The target is the Death on curing protein (Doc toxin) from Xanthomonadales.

Target sequence: MKIRYTRSAQQDLRDLLHYGLAHWPGTAVAFVTQLRARLESTLTQHPRAGRKGREKGTREFVLAGTRHIVVYLPPSESNPDVIVVRVLHGAQQWPEQTEEA

Starting minibinder: MTLEERIARAERQVERHYRRGLRGALAADNEIPAGIDRLRRETAGILSEDEQDERAARLVERVVGKHERPVMRALRRSRAYDREVTRLRAQ

The two are predicted to dock like this:
């Protein structure tokens, strides 16, 4: 089982990196690298750990302590890989409505 | 203290608080798989797969909530020192 990323998920990670470089330049690269390693480790061990997602077929989980939401497609009979669809940033990005911290 | 010494001190604080935050986040990451494995073993043959998944989701939410504030506090502190480094370097 491998972890793959859609173009949207890749863009989410690039946006996070650009945000971090602007606001947190000393550790931005390390933070994003660790975020990827953490989500991949979780999904490899328990691809069903997320709740059923808002989009059909997806699941979602929050990376502990950071409020990043990983939206993904779990393995299926036709595709043994996990596909990360989005990596959303807290309440501002998902859901866009009022979400209290 | 010289400007360079002030910058170096602030940079050490960036790293210190970042590592504290990361350590807490990794601890939470480790609690989740272990907790799910235990839950499934304890409920095998007792709860349906859907019931097990629902309980696992609640466990994940509890672990995330437990670690949220300490990790966020450490990362915010690291970020604040990083902004201080930027300000000092602009002088």
């Amino acid at each position: 089982m491998k972890i793959r990323y859609t173009r949207s998920a890749q863009q989410d990670l690039r946006d996070l990196l650009h945000y971090g470089l602007a606001h947190w330049p000393g550790t931005a690269v390390a933070f994003v690298t660790q975020l990827r390693a953490r989500l991949e480790s979780t999904l490899t061990q328990h691809p069903r750990a997320g709740r059923k997602g808002r989009e059909k077929g997806t699941r979602e989980f929050v990376l502990a302590g950071t409020r990043h939401i990983v939206v993904y497609l779990p393995p299926s009979e036709s595709n043994p890989d996990v596909i990360v669809v989005r990596v959303l940033h807290g309440a501002q990005q998902w859901p866009e409505q009022t979400e209290e911290a | 203290m010289t400007l360079e010494e002030r910058i170096a001190r602030a940079e050490r604080q960036v790293e210190r608080h970042y590592r504290r935050g990361l350590r807490g986040a990794l601890a939470a990451d480790n609690e989740i798989p272990a907790g799910i494995d235990r839950l499934r073993r304890e409920t095998a043959g007792i709860l349906s797969e859907d019931e097990q998944d629902e309980r696992a989701a609640r466990l994940v939410e509890r672990v995330v909530g437990k670690h949220e504030r300490p990790v966020m506090r450490a990362l915010r502190r690291s970020r604040a020192y990083d902004r201080e480094v930027t300000r000092l370097r602009a002088q």

All structures and outcomes here were computed by a model, and none was confirmed by experiment.

## Round 1: V14->D

The mutation V14->D, in the binder's first helix, gave a large predicted loss against the starting design, which remained the baseline. The valine had only grazed target T27, and with aspartate the model could not place the binder with confidence. So slight a contact does not explain the loss, although a charge here may have disturbed the binder's own packing.

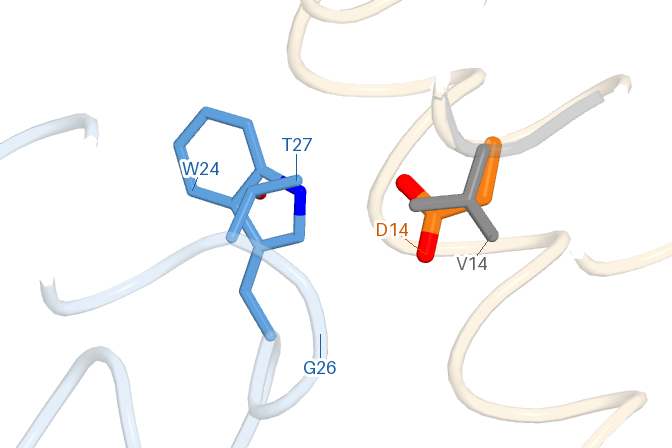
V14->D laid onto the earlier design's pose, with the old side chain in gray, the new one in orange and target W24, G26 and T27 in blue. Only one of the repeated predictions is pictured each time, with dashes for its possible hydrogen bonds; a bond that most other predictions lack is treated as absent in the text.

## Round 2: E68->A

With E68->A in the second helix, the design was far less likely to bind, by the model, and was set aside. The glutamate had rested against target R67 and formed a salt bridge with it. Alanine has neither the reach nor the charge for that, and no reliable complex emerged, suggesting that the starting design depended on this side chain.

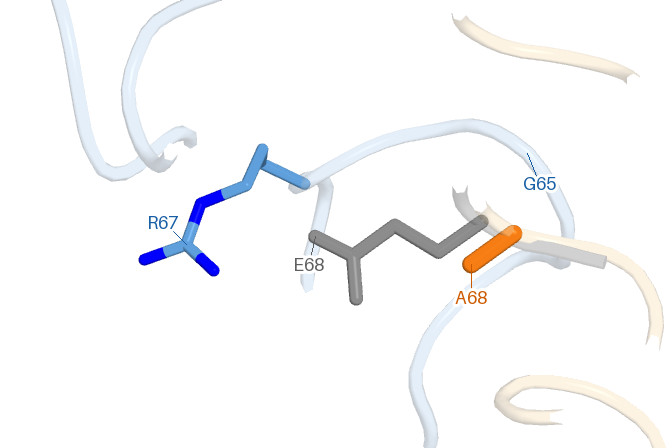
E68->A on the binder, beside target G65 and R67.

## Round 3: A25->K

A25->K, in the first helix, was expected to hurt badly and was not kept. The alanine had been in faint contact with target R38 and A64, whereas the lysine variant had no well-defined binding position. A long, positive side chain may have been both crowded here and repelled by the target's arginine.

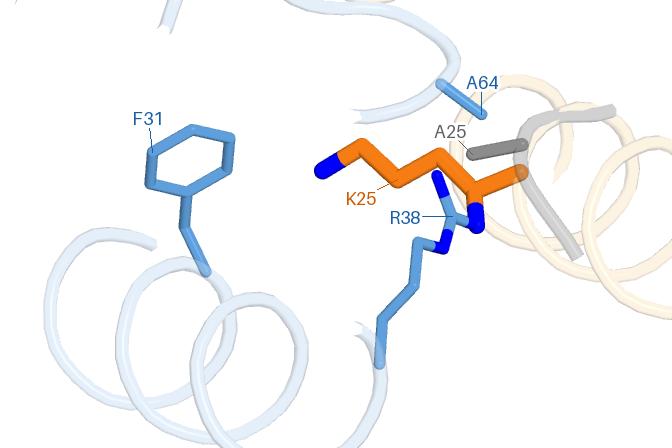
A25->K, shown with target F31, R38 and A64.

## Round 4: S78->L

A large predicted loss followed S78->L in the second helix, so serine stayed. It had only brushed target T27, while leucine settled against target W94, as did binder L75. Meanwhile binder R79 lost its contact with target W24. The new hydrophobic contacts may have drawn this end of the helix away from a more useful position.

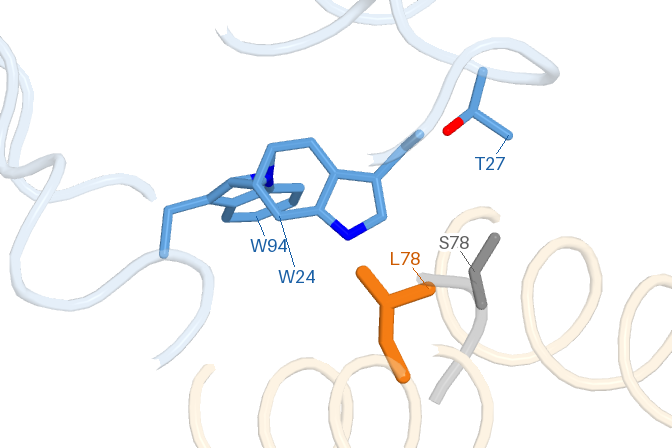
S78->L among target residues W24, T27 and W94.

## Round 5: S78->E

At the same position, S78->E also left the design much less likely to bind, by the model, and was dropped. Serine's light touch on target T27 gave way to a complex too uncertain to interpret. Since a hydrophobic and an acidic replacement both fared poorly, the small size of serine may have been what mattered.

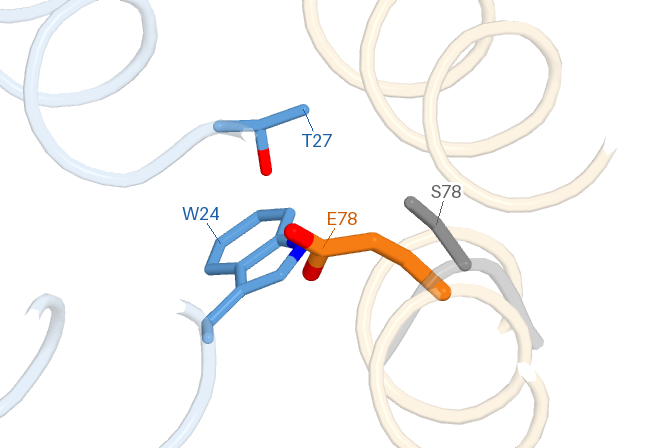
S78->E overlaid on the earlier design's pose, near target W24 and T27.

## Round 6: E61->Y

E61->Y, in the second helix, brought a predicted gain and became part of the baseline. The glutamate had made no consistent contact with the target, but tyrosine lay against target R51 and V62. An aromatic ring can cover both the flat end of an arginine and a small hydrophobic side chain, which probably accounted for the improvement.

Elsewhere, binder L75 came to rest on target G65, and binder R76 moved near the like-charged target R67. The gain came even though binder D29 stopped packing against target R38 and binder D37 lost its hydrogen bond to target H46.

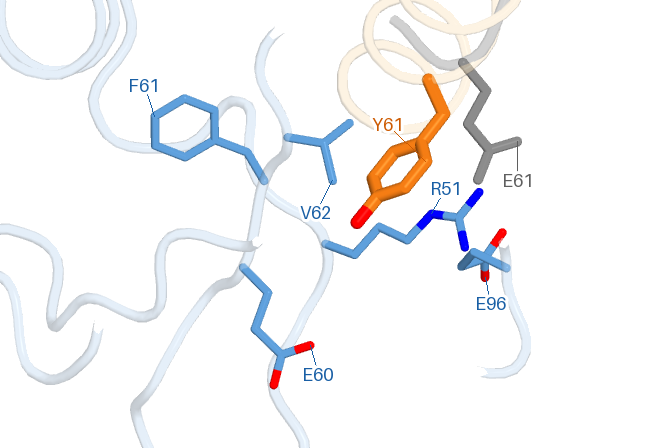
E61->Y with nearby target residues, including R51, F61 and V62.

## Round 7: L26->K

Against the new baseline, L26->K in the first helix produced a large predicted loss and was discarded. Leucine had lain along target R38, whereas lysine only skimmed target Q34, plausibly because its charge kept it away from the arginine.

Binder I36 regained a contact with target A49, and binder D37 its hydrogen bond to target H46. On the second helix, however, V64 and L75 came away from target V62 and G65, respectively, so the disturbance reached well beyond the mutated site.

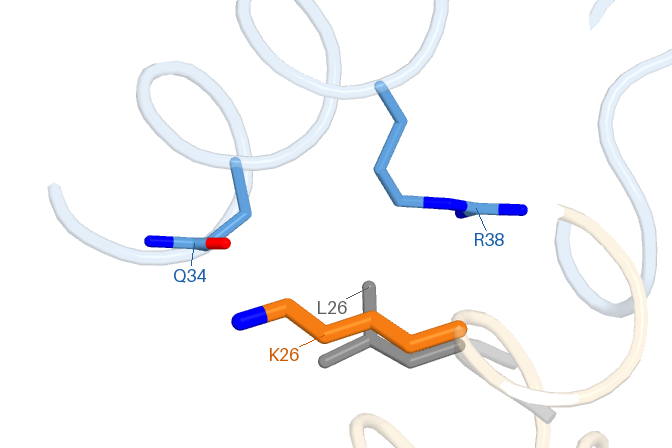
L26->K next to target Q34 and R38.

## Round 8: E68->Q

E68->Q left predicted binding essentially unchanged, and the baseline kept its glutamate. That residue had formed a salt bridge with target R67 and a hydrogen bond to the backbone of target G65. Glutamine gave up the charge pair but bonded to the backbone of both target G65 and T66. A neutral polar side chain of similar length could apparently stand in here.

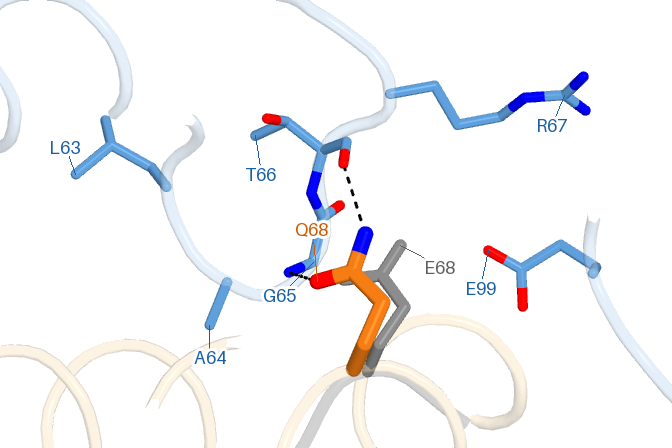
E68->Q alongside the target stretch from L63 to R67 and target E99.

## Round 9: E68->F

By the model, E68->F made binding far less likely, and it went no further. Phenylalanine could reproduce neither the salt bridge to target R67 nor the hydrogen bond to target G65, and the binder's placement became uncertain. A bulky ring was probably a poor match for the exposed backbone of this target loop.

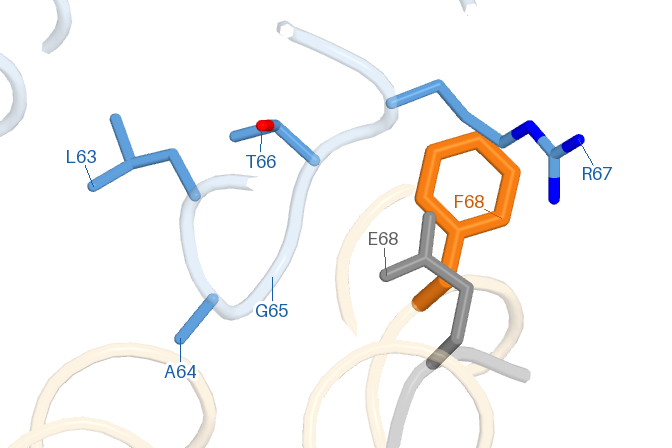
E68->F, drawn with target L63, A64, G65, T66 and R67.

## Round 10: D82->S

D82->S, late in the second helix, was expected to hurt and was not adopted. Aspartate had sat against target W24 and P25 while hydrogen bonding to the backbone of target G26 and T27. Serine kept only the W24 contact, likely because its shorter, neutral side chain could not grip the loop as a carboxylate does.

Binder Y18, D29 and D37 picked up contacts with target W24, R38 and H46, respectively, while binder L75 left target G65. Those additions did not make up the difference.

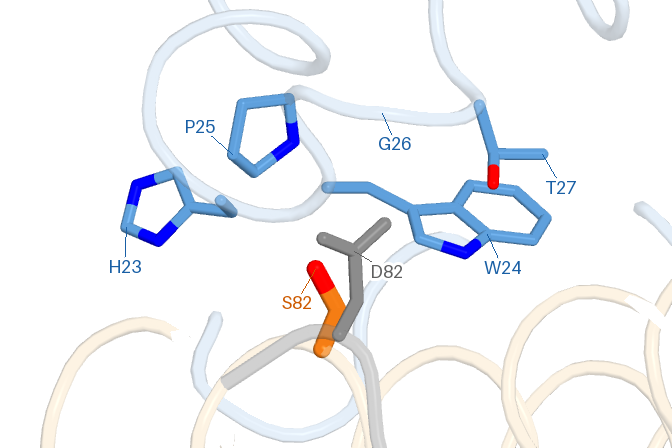
D82->S beside target residues H23 through T27.

## Round 11: L75->E

The result of L75->E, also in the second helix, was a predicted loss, leaving the baseline as it was. Leucine had pressed against target G65, but glutamate made only glancing contact with that residue and target F31. Binder E68 also lost its hydrogen bond to the target G65 backbone, and binder R76 moved away from target R67. This uncharged patch seemed to prefer a nonpolar partner to a carboxylate that needs water around it.

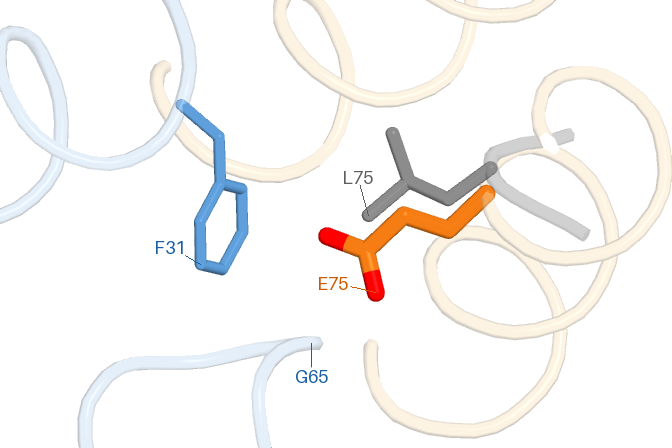
L75->E, shown with target F31 and G65.

## Round 12: L22->K

L22->K in the first helix was expected to hurt severely, and leucine was retained. It had leaned on target Q34, and without it the model found no convincing arrangement of the two proteins. Although glutamine has a polar tip, its carbon stem can pack against leucine, and a lysine charge may have been hard to accommodate there.

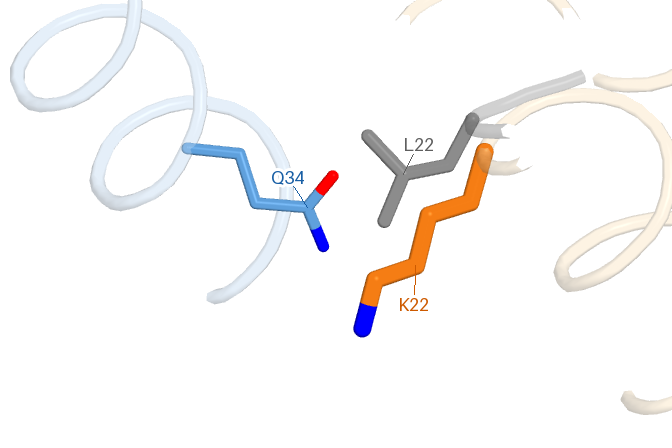
L22->K near target Q34.

## Round 13: I36->K

The first-helix mutation I36->K led to a large predicted loss and was rejected. Isoleucine had sat against target H46, whereas the lysine variant could not be positioned reliably. The likely cost was trading a compact hydrophobic partner for the histidine ring for a flexible, charged one.

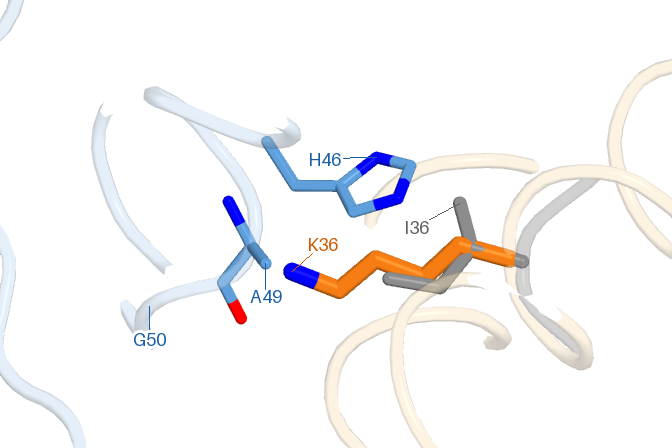
I36->K superposed on the earlier design's pose, with target H46, A49 and G50.

## Round 14: A57->R

With A57->R in the second helix, the model judged binding much less likely, so alanine remained. Its methyl group had fitted against target R51, and the variant yielded no dependable contacts to compare. A second arginine in that space would probably bring both crowding and charge repulsion.

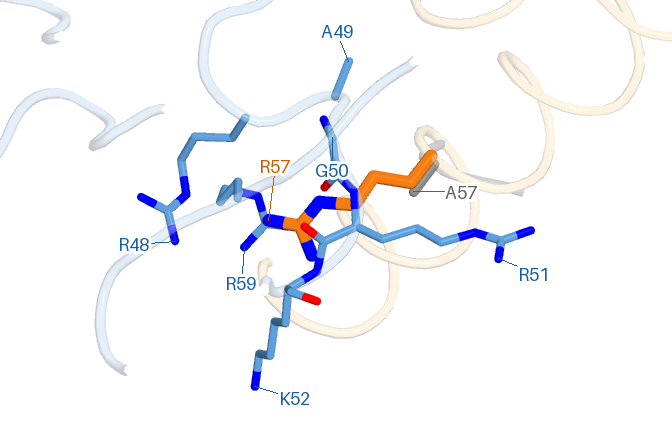
A57->R laid onto the earlier design's pose, among target residues including R48, R51, K52 and R59.

## Round 15: E68->G

E68->G gave a large predicted loss and was not carried forward. Removing the side chain took away the link to target R67 and the hydrogen bond to target G65, and the model no longer settled on a complex. Glycine also tends to weaken helices, which may have added to the cost.

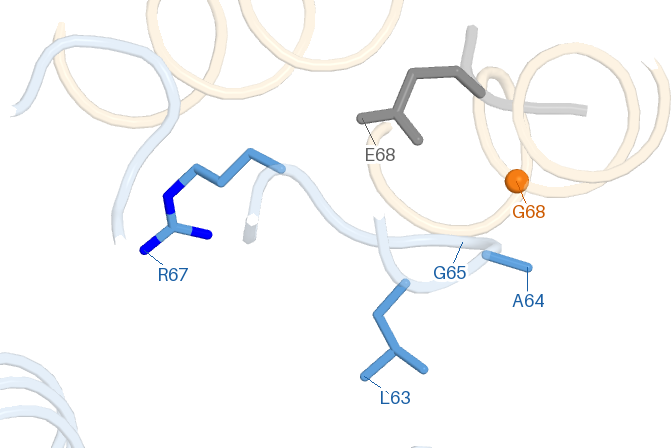
E68->G with target L63, A64, G65 and R67.

## Round 16: P33->I

P33->I, in the first helix, was expected to help and joined E61->Y in the baseline. Proline had contacted target Q45 and H46. Isoleucine kept both, reached target T42 as well, and made a hydrogen bond from its backbone to target H46. Its larger nonpolar surface probably filled the site better, and removing proline may have relaxed the helix.

Nearby, binder D29, I36 and D37 recovered their contacts with target R38, A49 and H46, respectively. The second helix gave up a little in exchange: binder E68 lost its hydrogen bond to target G65, binder L75 left that same glycine, and binder M72 parted from target R67.

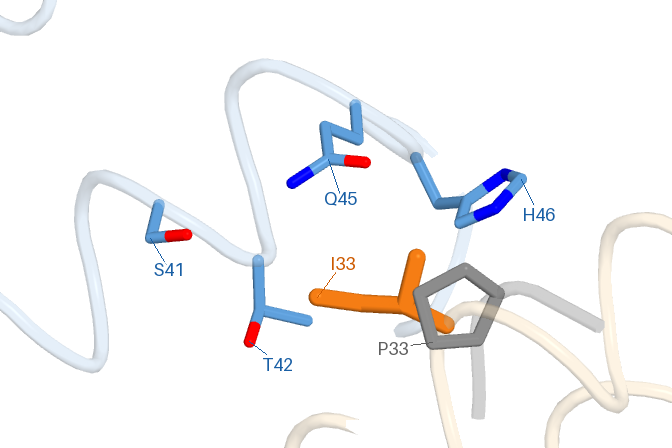
P33->I beside target S41, T42, Q45 and H46.

## Round 17: E68->A

Repeated on this baseline, E68->A was roughly neutral for predicted binding, and glutamate stayed. The salt bridge and packing with target R67 disappeared, leaving alanine in only marginal contact with target G65 and R67. The same mutation had caused a large predicted loss in round 2. Binder Y61 and I33 may have supplied enough support to make the salt bridge dispensable, though no alanine variant separated their contributions.

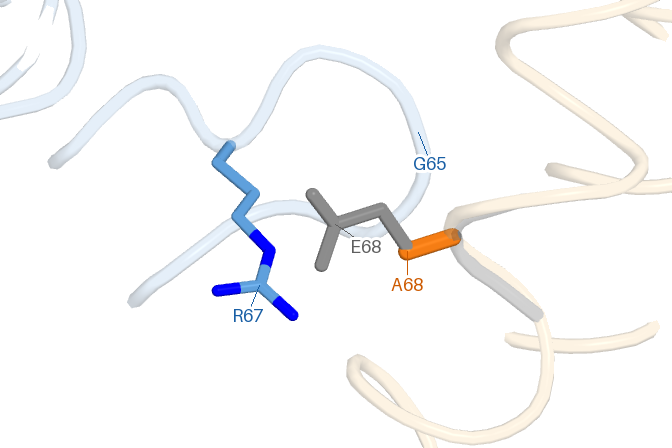
E68->A, drawn with target G65 and R67.

## Round 18: V71->L

V71->L in the second helix made no appreciable difference to predicted binding and was not taken up. Valine had rested on target G65, and the longer leucine extended to target A64 too. Binder Y18 gained a hydrogen bond to the backbone of target F31, binder L75 met that same residue, and binder M72 returned to target R67. Binder D29, however, lost its packing against target R38. The additional contacts brought no net benefit, and either aliphatic side chain seemed adequate.

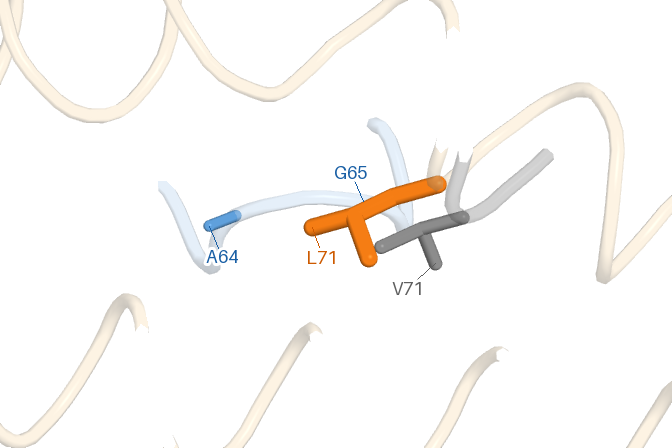
V71->L next to target A64 and G65.

## The final design

The best design was the baseline from round 16, carrying E61->Y + P33->I. By the model, it was far more likely to bind than the starting design, and its interface was predicted with confidence.

Final sequence: MTLEERIARAERQVERHYRRGLRGALAADNEIIAGIDRLRRETAGILSEDEQDERAARLVYRVVGKHERPVMRALRRSRAYDREVTRLRAQ

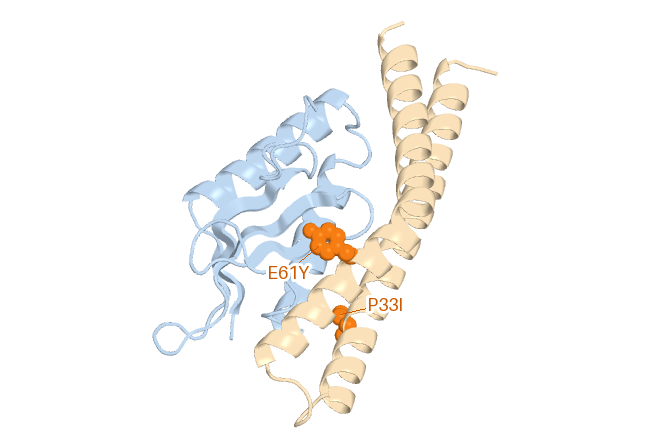
The whole final complex, with the target in pale blue, the binder in pale orange and the side chains from E61->Y + P33->I as orange spheres.

## What this target wants from a binder

Along the first helix, the predictions favored aliphatic side chains: binder L22 against target Q34, L26 against target R38, I33 against target T42, Q45 and H46, and I36 against target H46 and A49. Most of these target residues are polar, yet they appeared to offer useful surfaces for hydrophobic packing.

On the second helix, the predictions favored an aromatic Y61 against target R51 and V62, a small A57 beside target R51, nonpolar residues at 71 and 75 near target G65, and D82 bonding to the target backbone around G26. Binder position 68 was safest as glutamate. Glutamine served once Y61 was present, and alanine was tolerated in the design with both Y61 and I33.

The final interface also included binder Y18 on target T27, A30 and F31, binder V60 and V64 on target F61, V62 and A64, binder M72 on target G65 and T66, and binder R79 on target W24. Binder D29 and D53 formed salt bridges with target R38 and R48. None of these binder positions was mutated, so their preferences remained untested.

The predictions argued against positive charge at binder positions 22, 25, 26, 36 and 57, several of which faced target arginines. They also disfavored acidic residues at 14 and 75, larger replacements for S78, serine at 82, and phenylalanine or glycine at 68.